Biochemist: The target is a MarR-type helix-turn-helix domain protein from Sphingomonadaceae, with the sequence: MIDVVVRLPRKAVENTLLSAVTDNKEIDRRRLGEAKALLTGRLKLTACFIGVRFSDPSFNMILQLYVAAREGRQITVSQLSSLSGSSSTTALRHIEHLEALGYICREADRGDRRRANVAMLPPLSAAVDQWLDLQMAASRLGR

The starting design is a 65-residue minibinder: SMKEATLKGMKEVASASIEEAEKLLKDLYETIDRKEEEGDYKTSLQLLFMYHYRETVYLERKKNQ

Co-folded model of the target and the binder:
């Protein structure tokens, strides 16, 4: 079956992204800011948005891991579960799925053996970087 | 590729009527759920991130109504 024929503004979107990028530190700052804005905007969506529902423990957890990593903070399994917006059982299941995909791993906490930290692995970090770049372009396209 | 599919989907939501855009989002969300139920977590996760691009386009359009 042929895919939907859509005229993509690919060159305009790509050129906009490239023109906004000047160095690695600025790119990282913009990615971090976008991740934080998405987390904040999620709280407002449930209050303002009618007809579209969204439940995404993995999405919430991935953004939280990304922000923590970029801010140099460790995040435990318990903390990540609390931030997922779902039950502990659901959150743990999604953590197991992300581990199985090779996107995260659990590490013993160096300061407290009773806790396990969650680390974002390079394949996920790279995917989220790319996703945030396109996410910023999506905001511009919708205007 | 995933980038090409993402740009295509964003344009589709940008050019559709608001009602059509809402239907596209709901259909994609249902597909995401189905892939998770089938145990295809990689596809489900990829589609979920693609869903967020489309949702962002849709929400910006709704603000301008």
């Amino acid at each position: 079956m042929i895919d939907v024929v859509v005229r993509l503004p690919r060159k305009a979107v790509e050129n906009t992204l490239l023109s906004a990028v000047t160095d690695n530190k600025e790119i990282d700052r913009r990615r971090l800011g976008e991740a934080k804005a998405l987390l904040t905007g999620r709280l407002k969506l449930t209050a303002c948005f009618i007809g579209v529902r969204f439940s995404d423990p993995s999405f919430n957890m991935i953004l939280q891991l990304y922000v923590a990593a970029r801010e140099g903070r460790q995040i435990t399994v318990s903390q990540l579960s609390s931030l997922s917006g779902s039950s502990s059982t659901t959150a743990l299941r999604h953590i197991e799925h992300l581990e199985a995909l090779g996107y995260i791993c659990r590490e013993a906490d160096r300061g407290d053996r009773r806790r396990a930290n969650v680390a974002m692995l390079p394949p996920l970090s790279a995917a989220v970087d790319q996703w945030l770049d396109l996410q910023m372009a999506a905001s511009r396209l919708g205007r | 590729s995933m980038k090409e599919a993402t740009l295509k989907g964003m344009k589709e939501v940008a050019s559709a009527s608001i009602e059509e855009a809402e239907k596209l989002l709901k259909d994609l969300y249902e597909t995401i759920d189905r892939k998770e139920e089938e145990g295809d977590y990689k596809t489900s996760l990829q589609l979920l991130f693609m869903y967020h691009y489309r949702e962002t386009v849709y929400l910006e359009r709704k603000k301008n109504q």

How does it sit on the target?

Structural biologist: Nothing here is measured in a lab: the structures are computed, and each effect is judged from the predicted interface. The binder's third helix makes most of the contacts. Its Leu45, Leu48, Phe49 and Tyr53 cover a largely hydrophobic surface that includes target Phe59, Ile62, Tyr103, Trp131 and Leu134, and its far end follows the target's C-terminal helix. Helices 1 and 2 contribute at the edges. Each variant is compared with the baseline, the best design so far.

Biochemist: What happens with G9V, L45N, F49M and T56M together?

Structural biologist: Binder Gly9 has no steady partner. In helix 3, Leu45 rests on target Ile62 and Tyr103, Phe49 on Phe59, Ile62 and Trp131, and Thr56 hydrogen-bonds to Gln135. The set is predicted to destabilize the complex, and no reliable pose emerges. A polar asparagine probably suits that hydrophobic patch poorly, but no single substitution can be blamed.

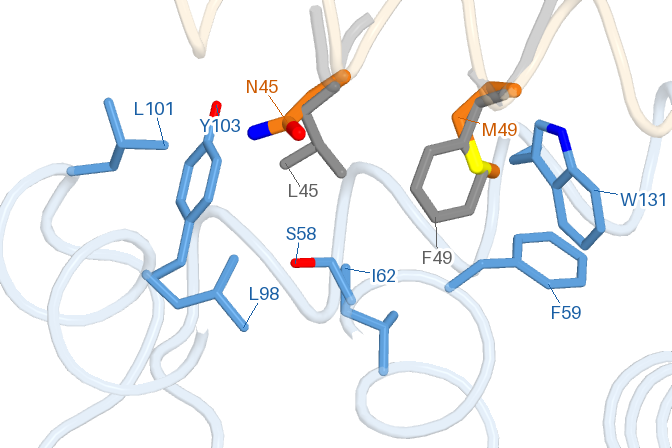
F49M and L45N overlaid on the baseline pose, with old side chains gray, new ones orange, and target residues including Phe59, Ile62 and Trp131 blue. Dashes in these pictures mark polar contacts in a single prediction; the text follows the consensus of the predictions, so the two can differ.

Biochemist: And M2Y?

Structural biologist: Met2, in helix 1, makes no lasting target contact. Predicted stability is about the same, and the tyrosine finds no partner either.

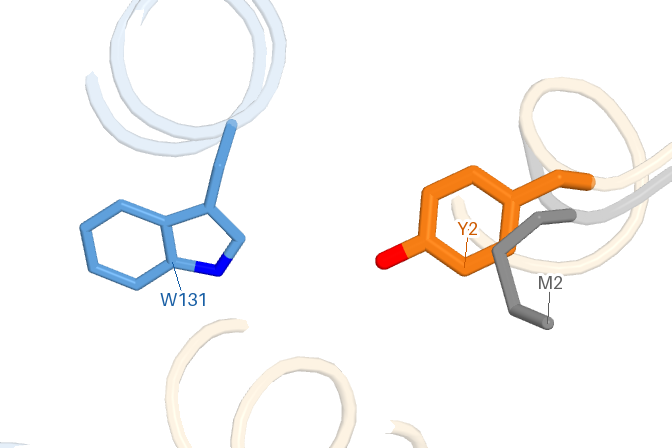
M2Y beside target Trp131.

Biochemist: What about K8R, L45Y, V57L and Y58H?

Structural biologist: Binder Lys8 has no steady contact, Leu45 lies on target Ile62 and Tyr103, Val57 meets Ala138 and Gly142, and Tyr58 grazes the target's Phe49. The prediction is a less stable complex, with the binder's placement uncertain. Tyrosine may be too bulky at 45, though the other substitutions could contribute.

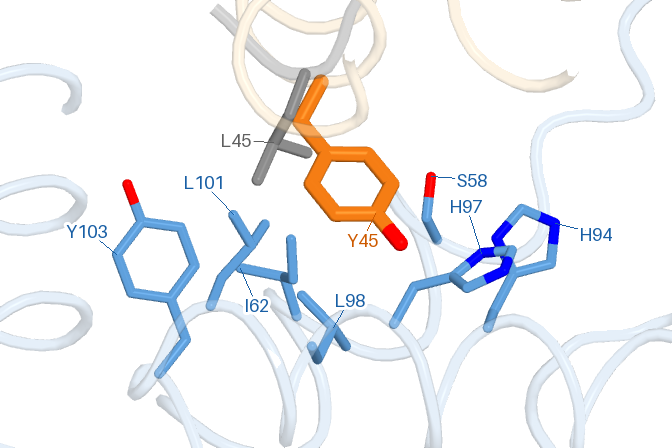
L45Y among target Ile62, Leu98, Leu101 and Tyr103.

Biochemist: How do Y29R, E36A, F49M and Y53N fare?

Structural biologist: In helix 2, Tyr29 contacts target Phe54 and Ser55, and Glu36 hydrogen-bonds to His94. Binder Phe49 and Tyr53 both lean on target Trp131. These changes are predicted to destabilize the complex and leave no dependable pose. Losing aromatic packing at the center is one plausible cause.

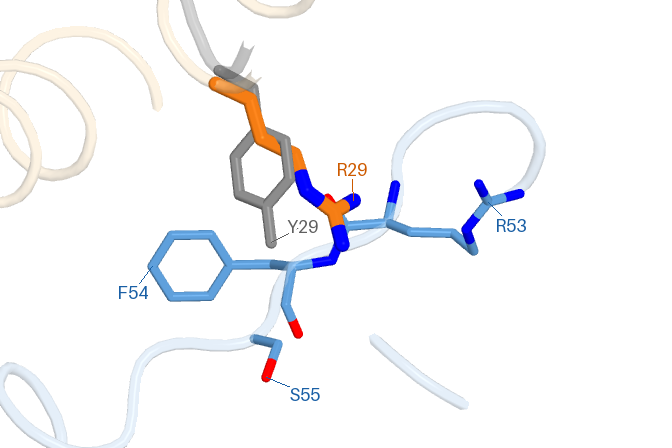
Y29R overlaid on the baseline pose near target Arg53, Phe54 and Ser55.

Biochemist: And K3L, L7I, K26T and E60A?

Structural biologist: Binder Lys3 and Lys26 only brush the target, Leu7 has no regular partner, and Glu60 lies against target Ser139 and Gly142. The expected effect is neutral. Leu3 now packs against target Leu134 while Ala60 keeps only Gly142, so small gains and losses may cancel.

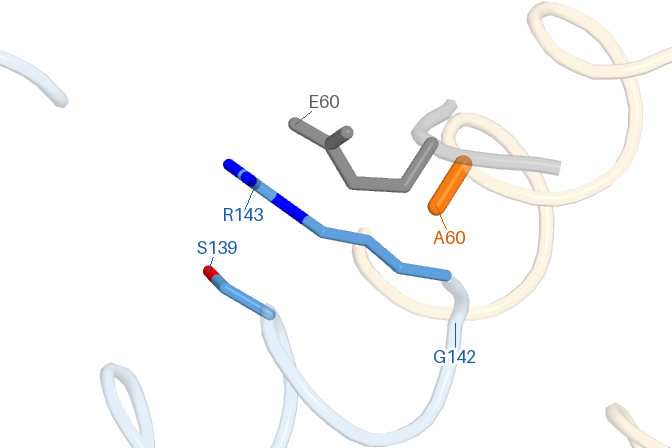
E60A with target Ser139, Gly142 and Arg143.

Biochemist: What does Y41G do?

Structural biologist: Tyr41, early in helix 3, packs against target His97 and hydrogen-bonds to it. Glycine is predicted to destabilize the complex, and the binder has no well-defined placement. It removes the side chain behind those contacts and may also loosen the helix.

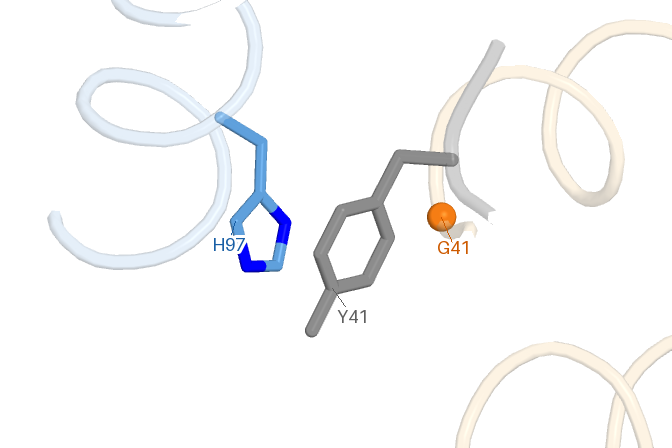
Y41G overlaid on the baseline pose beside target His97.

Biochemist: And R61M?

Structural biologist: Arg61, late in helix 3, touches target Gly142 and shares a backbone hydrogen bond with it. Methionine is predicted to stabilize the complex, so R61M enters the baseline. Met61 only skims Gly142, and the contacts don't explain the gain.

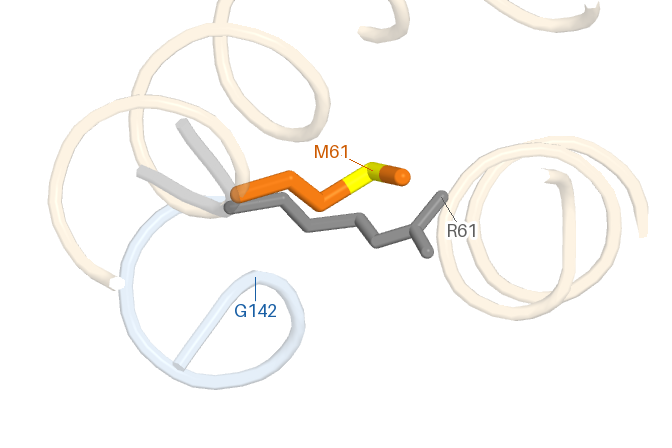
R61M beside target Gly142.

Biochemist: What about Y53L?

Structural biologist: Binder Tyr53 sits mid-helix against target Trp131, Leu134 and Gln135. Leucine is predicted to stabilize the complex greatly and is carried forward. It touches the same residues, so the likely reason is fit: a compact, helix-favoring side chain may settle there more easily than a large ring.

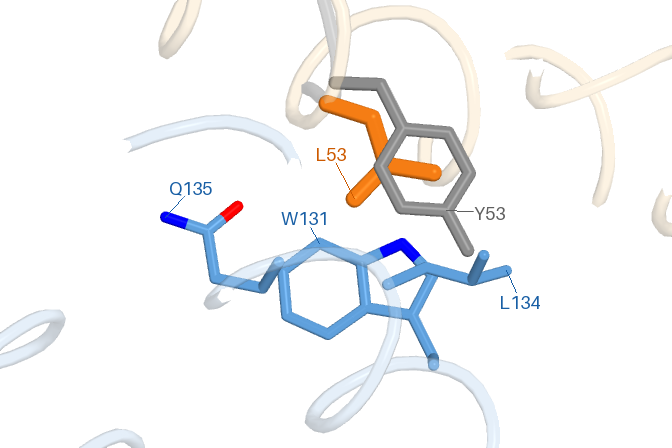
Y53L against target Trp131, Leu134 and Gln135.

Biochemist: And N64Q?

Structural biologist: Asn64, at the binder's tip, grazes target Gly142 and Arg143. Computed stability hardly moves, and the baseline stands. The longer glutamine reaches Arg143, apparently too peripheral a contact to matter.

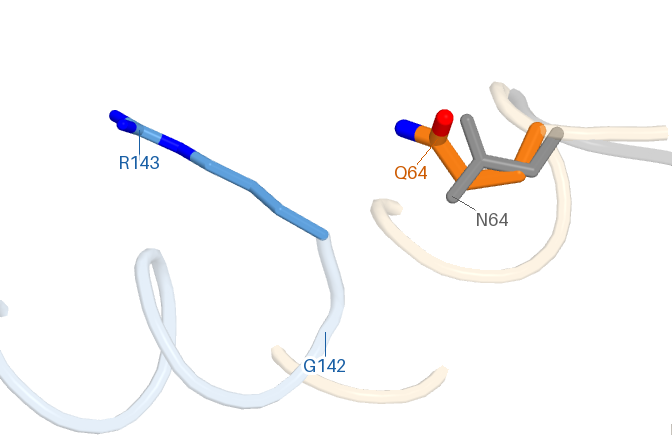
N64Q near target Gly142 and Arg143.

Biochemist: What does M61H do?

Structural biologist: In the current baseline, Met61 packs against target Gly142 and makes the backbone hydrogen bond. Histidine is predicted to be neutral. It keeps that bond, which needs no particular side chain, while some binder contacts with target Leu134 and Leu141 lapse.

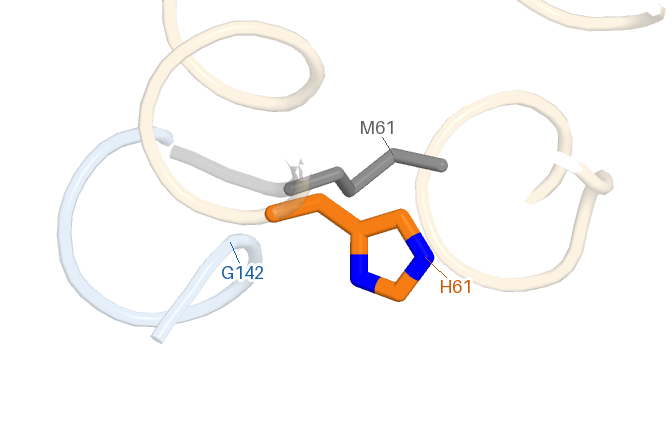
M61H beside target Gly142.

Biochemist: And L59E?

Structural biologist: Binder Leu59 touches the target's Leu45 in the starting design but has no steady partner now. The modelled complex is about as stable as before. Glutamate also stays free, so its charge can probably remain in water.

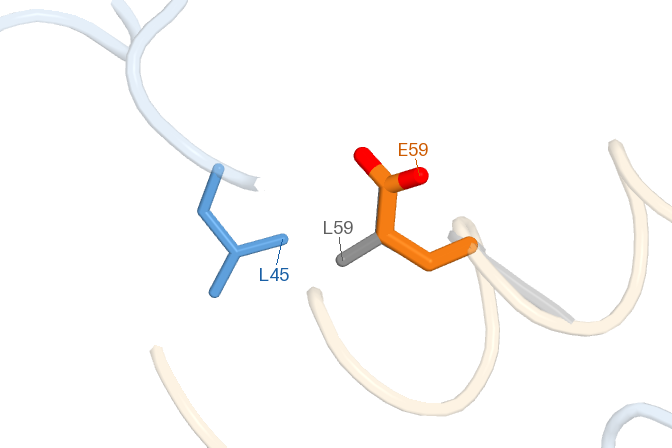
L59E near target Leu45, with the old binder overlaid on the new pose.

Biochemist: How about Y51F?

Structural biologist: Tyr51, in helix 3, lightly touches target Val52. Removing its hydroxyl neither stabilizes nor destabilizes the predicted complex. Phe51 meets target Thr46, and the binder gains packing against target Phe49 and Phe54 while losing some at Leu141, perhaps an even trade.

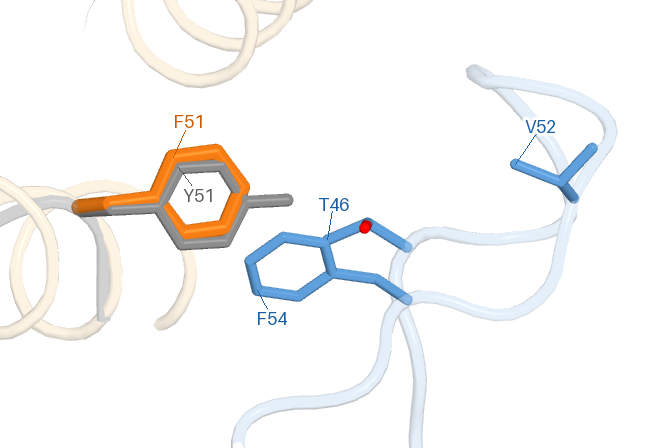
Y51F with target Thr46, Val52 and Phe54.

Biochemist: What about M2Y, Y29R, I32V and N64Q?

Structural biologist: In this baseline, Met2, Tyr29 and Ile32 lack steady contacts, and Asn64 brushes the target's C-terminus. The combination is predicted to stabilize the complex, and all four are kept. Arg29 forms a salt bridge with target Asp56, despite lying near the positive target Arg53. Tyr2 grazes target Trp131, Val32 stays free, Gln64 meets Arg143, and binder Met10 gains Ala137. Since M2Y and N64Q are neutral alone, the salt bridge is an attractive explanation. However, Y29R is never isolated, and it also appears in an earlier destabilizing set.

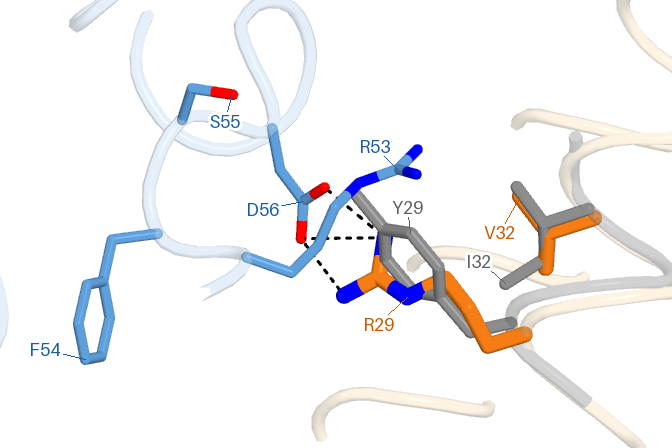
Y29R and I32V near target Arg53, Phe54, Ser55 and Asp56.

Biochemist: And K3M, E36K, K42Q and E60R?

Structural biologist: Binder Lys3 skims target Leu134, Glu36 pairs with Arg93 and His94, Lys42 rests on Leu101, and Glu60 on Ser139 and Gly142. Strong destabilization is predicted, with no trustworthy pose. The charge reversals are the likeliest suspects, since Lys36 would face target Arg93 and Arg60 would approach the target's arginine-bearing C-terminus. Their individual effects remain unresolved.

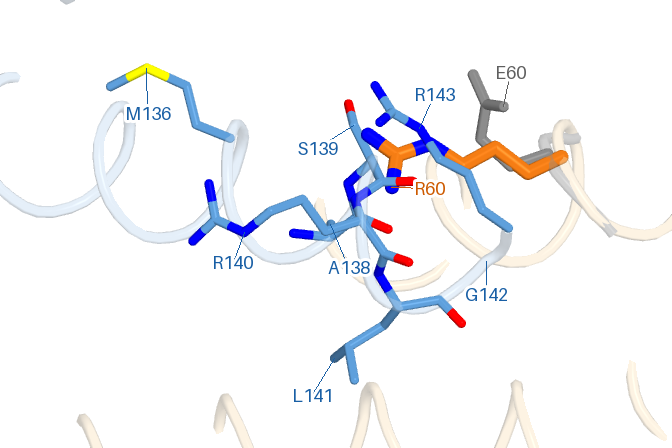
E60R overlaid on the baseline pose near target Ser139, Arg140, Gly142 and Arg143.

Biochemist: What does L53H do?

Structural biologist: Binder Leu53 lies against target Trp131, Leu134 and Gln135. Predicted stability holds level, so leucine stays. Histidine preserves the packing and adds hydrogen bonds to Trp131 and Gln135, which may offset the cost of burying a polar ring.

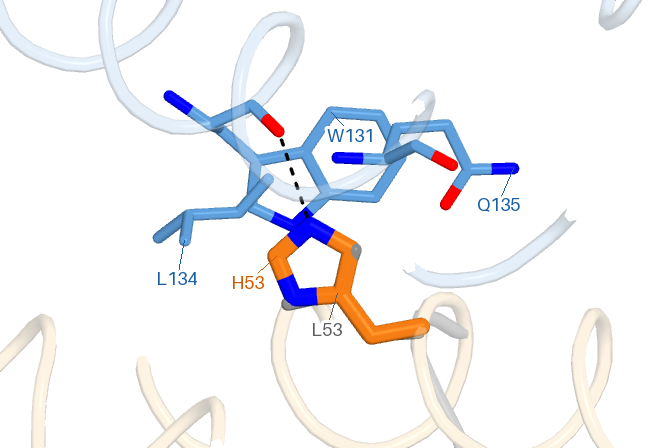
L53H against target Trp131, Leu134 and Gln135.

Biochemist: And T6L, L45I, L53W and M61T?

Structural biologist: Binder Thr6 touches target Leu134, Leu45 covers Ile62 and Tyr103, Leu53 occupies the Trp131 site, and Met61 meets Gly142. This variant is predicted to destabilize the complex severely. Leu6 keeps its contact, but Ile45 only grazes its patch, Trp53 loses Gln135 while hydrogen-bonding to the Leu134 backbone, and Thr61 shifts to Leu141. Binder Leu7 and Lys11 lose their packing too. An oversized ring at 53 would fit leucine's advantage over tyrosine, though the beta-branched isoleucine at 45 may matter as much.

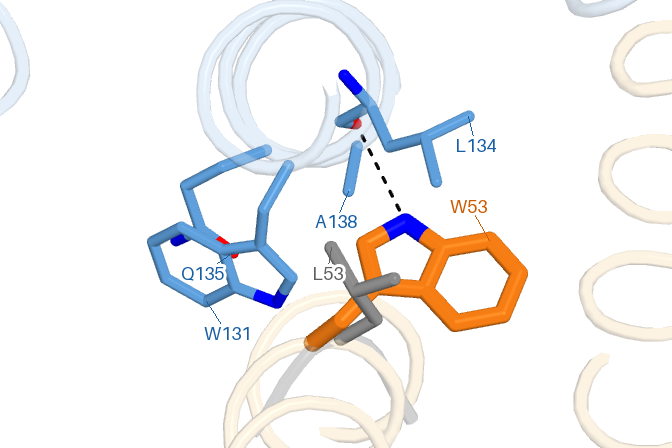
L53W near target Trp131, Leu134, Gln135 and Ala138, with the old binder overlaid on the new pose.

Biochemist: What about D33W?

Structural biologist: Asp33, in helix 2, forms a salt bridge with target Arg53. No appreciable change in stability is predicted. Tryptophan packs against target Phe54, possibly compensating for the loss of both that bridge and binder Glu36's hydrogen bond to His94.

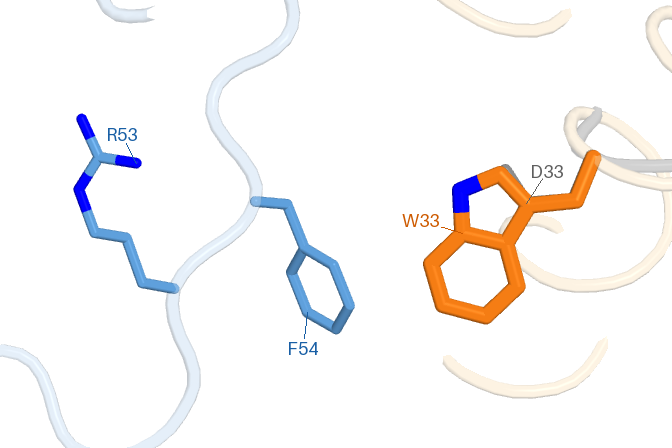
D33W with target Arg53 and Phe54.

Biochemist: And E4K?

Structural biologist: Glu4, in helix 1, has no consistent target partner. The reversal comes out neutral in the prediction, probably because lysine has none either, although binder Leu48 loses its packing against target Phe59.

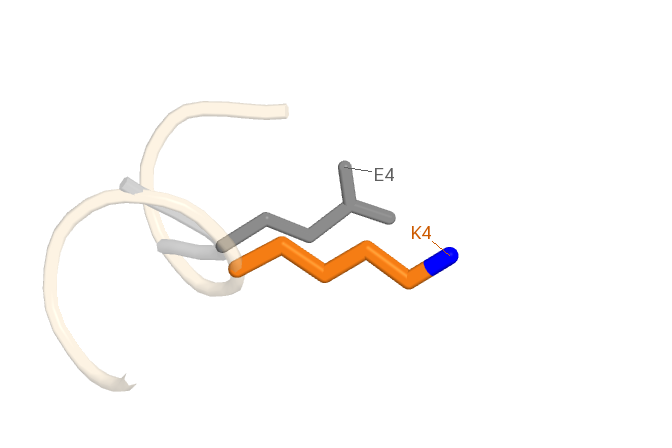
E4K with the old binder overlaid on the new pose and no target residue close enough to draw.

Biochemist: What does D33S do?

Structural biologist: It replaces the same aspartate that pairs with target Arg53. The complex is expected to be about equally stable. Serine makes no steady contact, which suggests that this salt bridge is dispensable even without replacement packing.

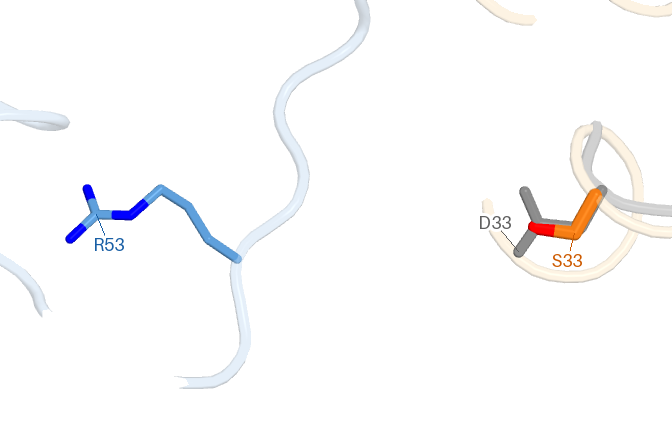
D33S beside target Arg53.

Biochemist: Which design comes out best overall?

Structural biologist: The one carrying M2Y, Y29R, I32V, Y53L, R61M and N64Q. It has a confidently modelled interface and is predicted to form a far more stable complex than the starting design. Its sequence is: SYKEATLKGMKEVASASIEEAEKLLKDLRETVDRKEEEGDYKTSLQLLFMYHLRETVYLEMKKQQ

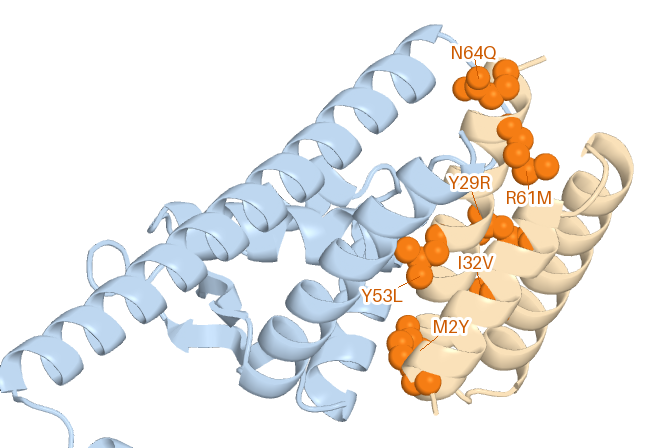
The whole final complex, with the target pale blue, the binder pale orange and side chains that differ from the start as orange spheres.

Biochemist: So what does this target want from a binder?

Structural biologist: The predictions favor a helix with well-fitted hydrophobic side chains across target Phe59, Ile62, Tyr103, Trp131 and Leu134. The clearest evidence is at binder position 53, where leucine far outperforms tyrosine and histidine does about as well as leucine, and at 41, where tyrosine against target His97 is favored over glycine. Binder Leu45, Phe49 and the hydrogen-bonding Thr56 look worth keeping, though they change only in groups.

Around that core, the predictions appear to favor complementary charges, with binder Arg29 facing target Asp56 and Glu36 facing target Arg93. Methionine or histidine suits position 61, while binder positions 2, 4, 33, 51, 59 and 64 tolerate the single substitutions tried. The likely things to avoid are large rings at 53, polar or differently shaped residues at 45, glycine at 41, and positive charges at 36 and 60. Extra contacts alone do not reliably improve predicted stability.